# Fitting a nanobody to the helices and loops of DinB

How do you grip a protein surface where charged side chains sit beside nonpolar ones? Covering hydrocarbon tends to pay, but a charge stripped of its water needs a new partner. That is the problem at our site on the putative damage-inducible protein DinB from Bacillales, and our binder is a 126-residue nanobody.

The target sequence: MKLSRQDILMHSLEFAFQQEGWNPPLMKALEGLEEGQADWRPEIGASNTIREIATHLLFYKEKLLQSLRGLESPEPTSNDATFAEGGEPIWEQAVARLIQVHQDIQGCLKELQDEELDRPMPHFPIGGQVLTLAMHDSYHTGQIVLLRKLQGSWPSNREFG

The starting nanobody: QVQLVESGGGLVQPGGSLRLSCAASGSNFSEALMGWYRQAPGKQRELVAHIADDGSTYYADSVKGRFTISRDNAKNTVYLQMNSLKPEDTAVYYCNEKEADEDEEYGPPGAYKSSWGQGTQVTVSS

Numbering runs sequentially along each chain, without an antibody scheme. Every structure and binding effect here comes from computer prediction, not measurement. Each trial makes substitutions in the working design, the best nanobody so far, and is compared with it.

## Trial 1: Y58N, G110R, S114G

We begin with three binder residues. Tyr58 in CDR2 lies against the target's Arg119 and Pro120. In CDR3, the Gly110 backbone hydrogen-bonds to target Gln129, and Ser114 to target Glu75.

Predicted binding is much weaker, with no reliable placement of the nanobody. Losing a ring and a hydroxyl while adding bulk at a glycine offers several possible causes, which we cannot separate.

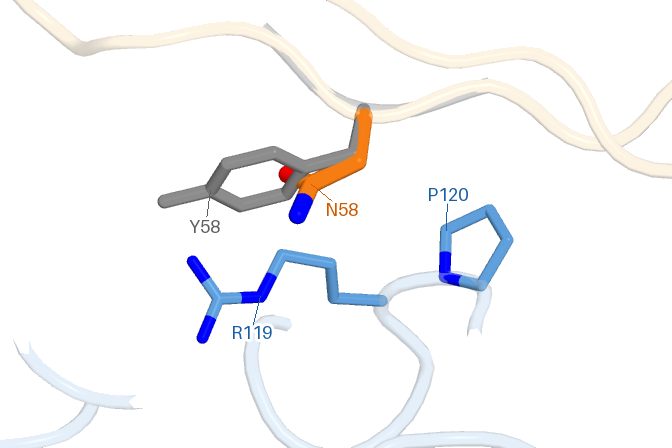
Y58N, laid onto the earlier pose near target Arg119 and Pro120, with the old side chain gray, the new orange and target residues blue, as in all close-ups. Only one of the repeated predictions is pictured each time, with dashes for its possible hydrogen bonds; the text counts only contacts that most of the models share.

## Trial 2: S114Y

Now only the binder's Ser114 changes, exchanging the small hydroxyl that bonds to target Glu75 for a phenol.

This is predicted to be very harmful. The complex is too uncertain to show new contacts; perhaps the ring does not fit this version of CDR3.

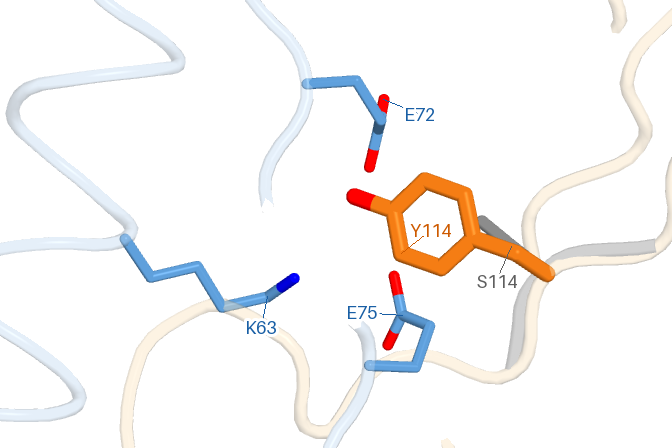
S114Y, laid onto the earlier pose near target Lys63, Glu72 and Glu75.

## Trial 3: L33I, G107H, G110S

Leu33 in CDR1 rests on the target's Pro120, Met121 and Pro122. In CDR3, Gly107 grazes target Asn79 and Gly110 bonds to Gln129.

The predicted effect is negative, again without a trustworthy arrangement. Replacing two glycines may restrict the loop, though no single substitution can be blamed.

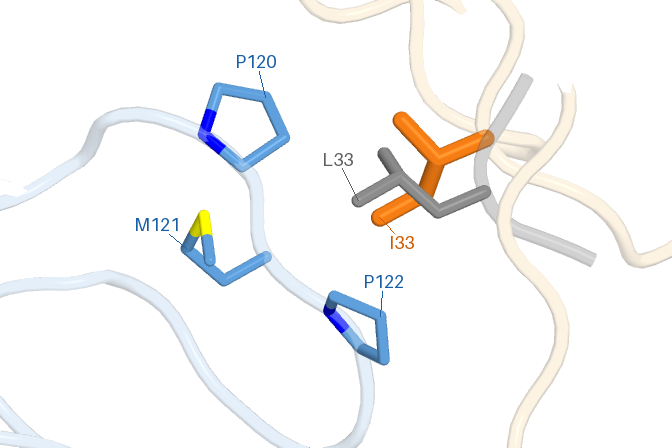
L33I beside target Pro120, Met121 and Pro122.

## Trial 4: L33I, G107L, P109L

Binder Leu33, on the proline stretch, and Gly107, near target Asn79, change together with CDR3's Pro109, which touches target Thr132 and His136.

The set is predicted to weaken binding. Yet Ile33 keeps its partners, Leu107 brushes target His123, and Leu109 reaches Tyr60, Gln129, Thr132 and Leu133. The contacts don't explain the loss; the loop may depend on glycine and proline for its shape.

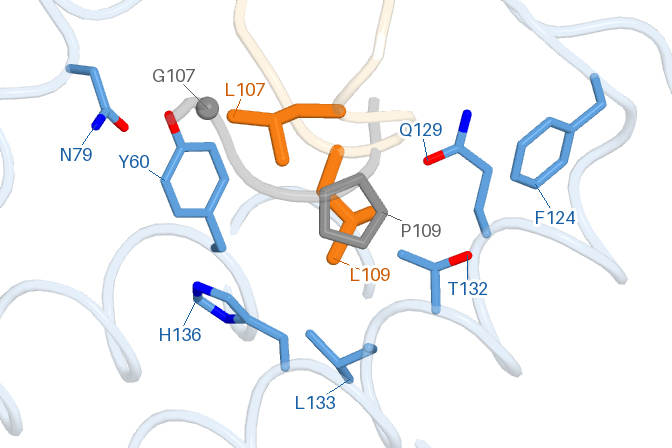
P109L and G107L amid target Tyr60, Asn79, Gln129, Thr132 and Leu133.

## Trial 5: Y112T

Tyr112 in CDR3 hydrogen-bonds to the target's Lys63 and lies against both that lysine and Pro122.

With threonine, predicted binding is weaker and the placement uncertain. A short side chain probably cannot span those two partners, even with a hydroxyl. The starting sequence remains our working design.

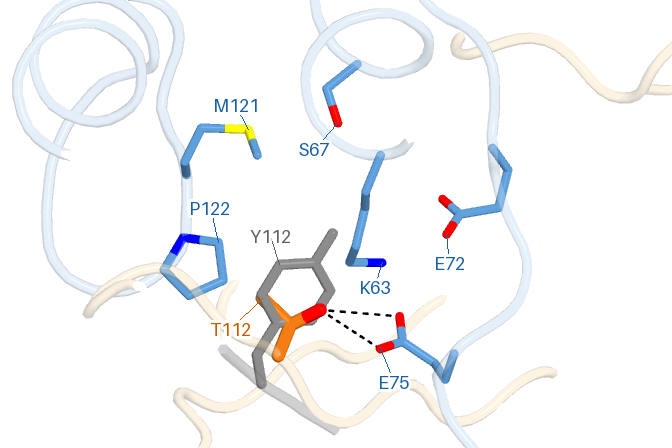
Y112T near target Lys63, Met121 and Pro122.

## Trial 6: E99R

Here we reverse the charge of CDR3's Glu99, which has no lasting contact with the target.

The substitution is predicted to be harmless, but gains nothing and is not kept. Arg99 finds no partner either, which likely explains the indifference.

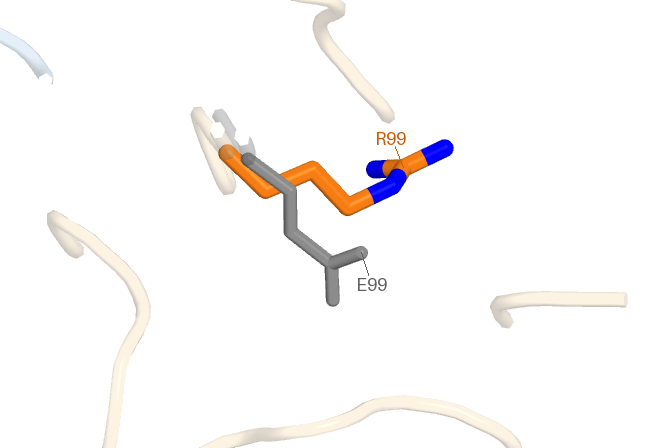
E99R, with no target residue close enough to be drawn.

## Trial 7: N28D, S56V, Y112W

Asn28 in CDR1 makes no steady target contact, Ser56 in CDR2 just reaches target Pro120, and Tyr112 spans Lys63 and Pro122.

Together these are predicted to strengthen binding, and all three enter the working design. Asp28 still has no partner, but Val56 settles against Pro120. Trp112 gives up the tyrosine's hydrogen bond and covers Met121 as well as Lys63 and Pro122. Better nonpolar coverage is a plausible reason, although the credit belongs to the group.

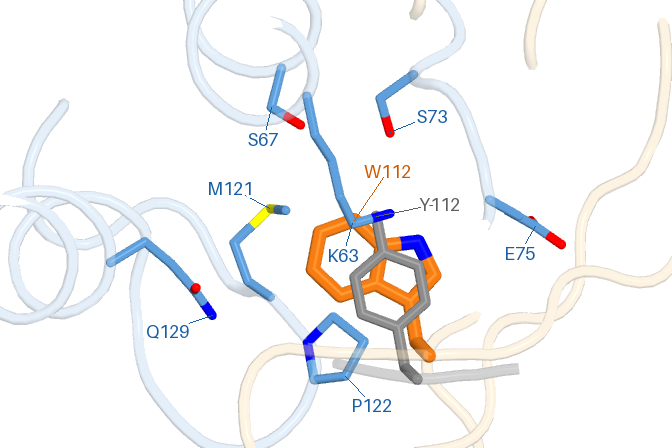
Y112W among target Lys63, Met121 and Pro122.

## Trial 8: V56G, A111G, S114T

Binder Val56 covers target Pro120, Ala111 in CDR3 skims His123, and Ser114 bonds to Glu75.

The combination is predicted to be harmful. Thr114 preserves the Glu75 bonds and Gly111 makes a backbone bond to His123, but Gly56 nearly loses Pro120. Framework Arg45 also loses its salt bridge and backbone bond to target Glu72. Either loss could matter.

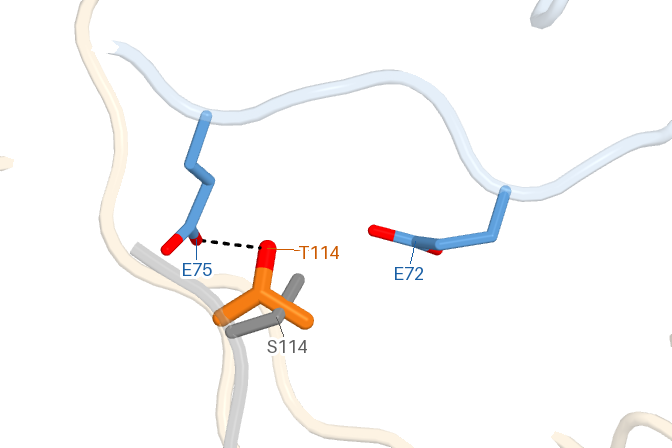
S114T beside target Glu72 and Glu75.

## Trial 9: E105G, W112Y

Glu105 in CDR3 only brushes target Asn79, while Trp112 covers Lys63, Met121 and Pro122.

Predicted binding is weaker. Gly105 has no steady contact, and Tyr112 regains the Lys63 hydrogen bond but leaves Met121. Target Glu72 exchanges binder Arg45 for Tyr37 and Lys98. These polar contacts apparently fail to make up for what is lost.

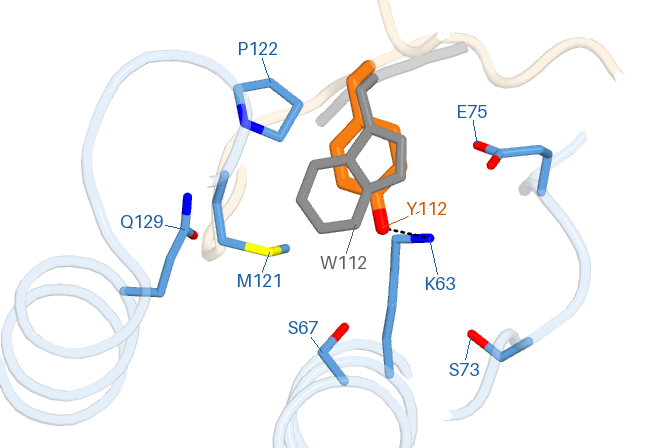
W112Y near target Lys63, Met121 and Pro122.

## Trial 10: Y58F, D103E, W112Y

Binder Tyr58 hydrogen-bonds to target Arg119 and touches Pro120, Asp103 in CDR3 has no partner, and Trp112 covers Lys63, Met121 and Pro122.

Here the predicted effect is negative. Phe58 adds contact with target Glu116 but cannot make the hydrogen bond, Glu103 stays free, and Tyr112 retains the tryptophan's partners. The missing hydroxyl, the smaller ring at 112, or both may be responsible.

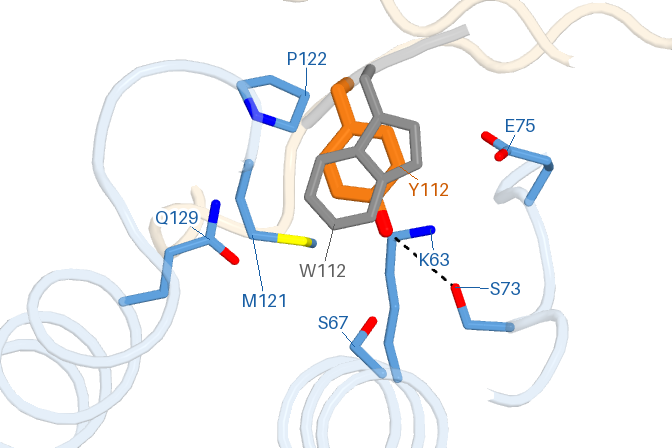
W112Y with target Lys63, Met121 and Pro122 around it.

## Trial 11: P108F

Next comes Pro108 in CDR3, in only glancing contact with the target's Tyr60.

Predicted binding is essentially unchanged, so proline stays. Phe108 does lie against target Thr132 and His136, which suggests that extra contact there is worth little.

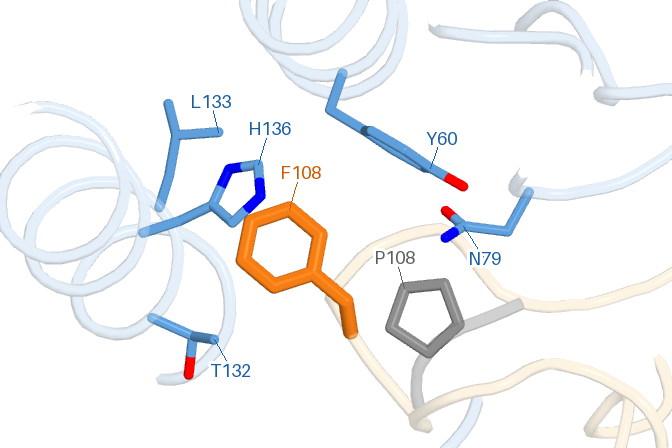
P108F near target Tyr60, Thr132 and His136.

## Trial 12: K98F, A111G

Lys98 in CDR3 now leans on target Pro122 without its original salt bridge to Glu72, and Ala111 skims His123.

Predicted binding is much stronger, and both substitutions are carried forward. Phe98 sits on Pro122, and the Gly111 backbone bonds to His123. An aromatic face suits a proline ring, and it probably spares the cost of holding an unpaired charge at the interface. This trial alone cannot divide the credit.

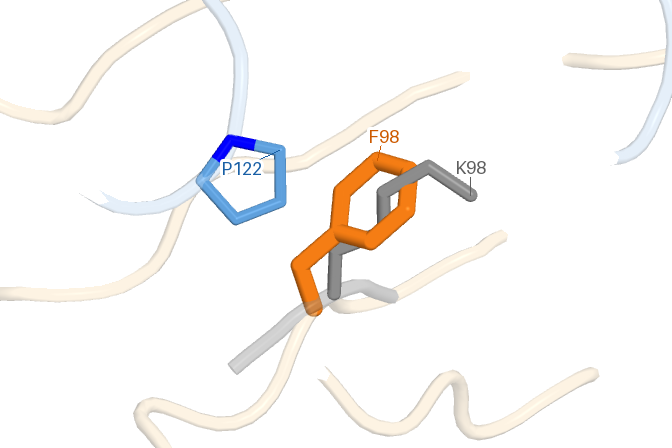
K98F against target Pro122.

## Trial 13: G111A

We restore the methyl group at binder position 111, where glycine bonds through its backbone to target His123.

The predicted effect is neutral, and glycine stays. Ala111 lacks that bond and only grazes target Tyr60, Pro76 and His123. Since the bond seems dispensable, Phe98 likely supplies most of the previous gain.

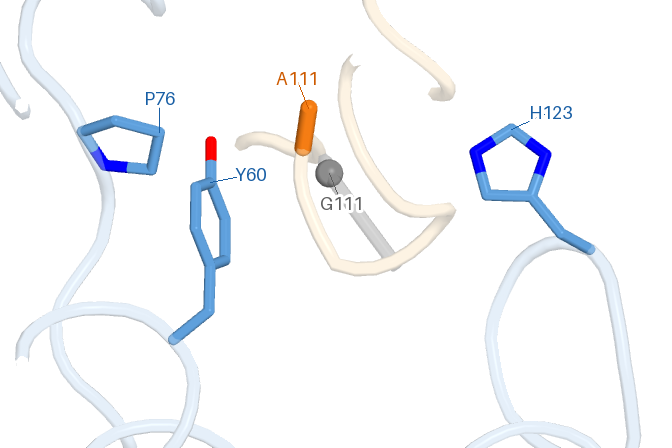
G111A near target Tyr60, Pro76 and His123.

## Trial 14: E105G, W112Y

This pair returns in a new background. Binder Glu105 has no steady partner, and Trp112 contacts target Lys63, Met121, Pro122 and Gln129.

It is predicted to weaken binding greatly. Gly105 grazes target Phe124, while Tyr112 touches only Pro122 and His123. Every variant that restores this tyrosine has fared worse, which points to tryptophan's broader ring, though that reversal is never tested alone.

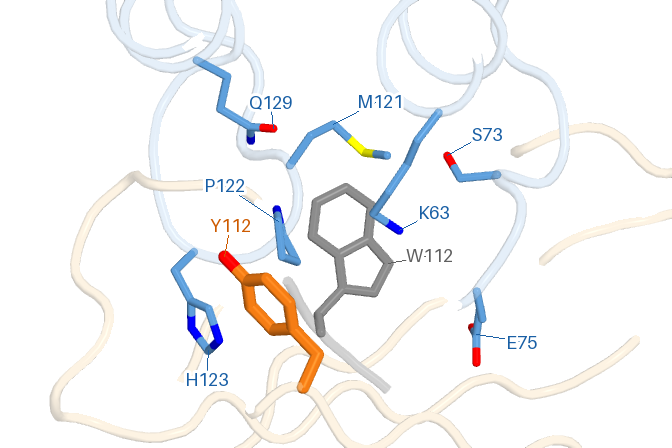
W112Y near target Lys63, Met121, Pro122, His123 and Gln129.

## Trial 15: S114Y

We revisit binder Ser114, which bonds to target Glu75 through both backbone and side chain.

This time tyrosine is predicted to be helpful, and it joins the working design. Tyr114 lies along target Glu72, Ser73 and Glu75, keeps the backbone bond to Glu75, and adds a bond to the Ser73 backbone. The neighboring binder Lys113 gains a bond to the backbone of target Pro76.

Why does this differ from trial 2? Possibly the intervening substitutions, including Phe98 and Trp112, position CDR3 so that the ring fits.

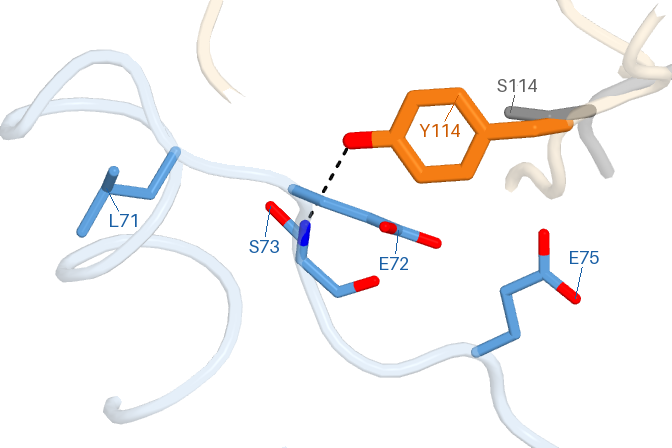
S114Y alongside target Leu71, Glu72, Ser73 and Glu75.

## Trial 16: V56I

Binder Val56, resting on target Pro120, gains one carbon.

Predicted binding stays about the same, and valine is retained. Ile56 touches the same proline and nothing new, so the added bulk apparently has little to cover.

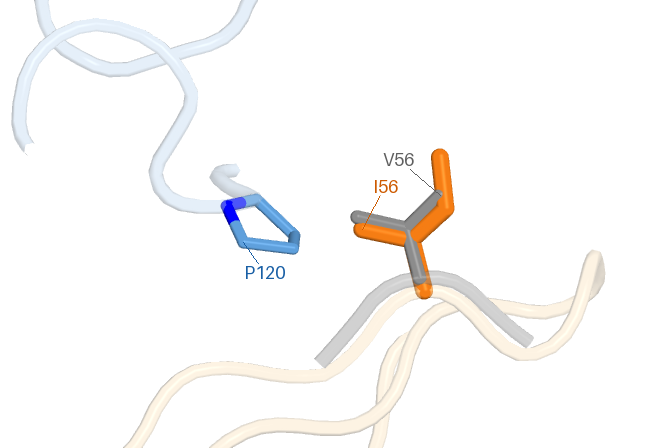
V56I against target Pro120.

## What this target wants

The best design comes from trial 15 and carries N28D, S56V, K98F, A111G, Y112W and S114Y. Its modelled interface is confident, and its predicted binding is much stronger than at the start.

The final nanobody: QVQLVESGGGLVQPGGSLRLSCAASGSDFSEALMGWYRQAPGKQRELVAHIADDGVTYYADSVKGRFTISRDNAKNTVYLQMNSLKPEDTAVYYCNEFEADEDEEYGPPGGWKYSWGQGTQVTVSS

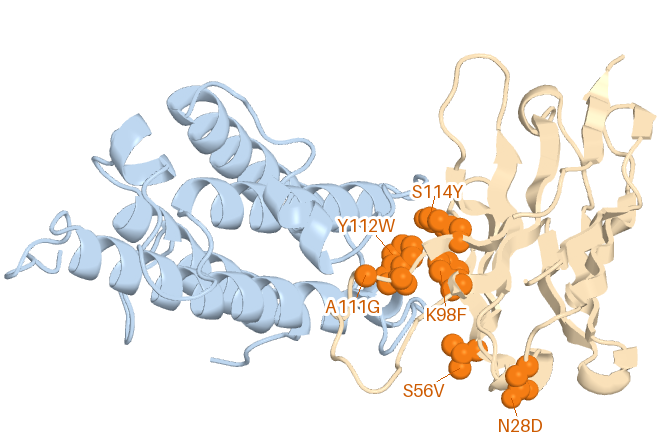
The whole final complex, with the target pale blue, the binder pale orange and side chains that differ from the start as orange spheres.

Above all, the predictions favor nonpolar cover for the target's Pro120, Met121 and Pro122. The binder supplies Leu33, valine or isoleucine at 56, phenylalanine at 98, and a tryptophan at 112 that also reaches target Lys63. Nearby, binder His50 bonds to the Pro120 backbone and Tyr58 rests against target Arg119.

Along the target loop from Gly70 to Thr77, the models favor hydrogen bonds involving the backbone, from binder Arg45, Leu47, Lys113 and Tyr114, with Arg45 also pairing with the charge of Glu72. Tyrosine at 114 is favored only in the later background, so it should not be transplanted alone.

The predictions argue against a smaller residue at 112 and an unpaired lysine against target Pro122, and they urge caution in replacing the CDR3 glycines at 107 and 110. They give no reward for reversing the charge at 99 or adding bulk at 108.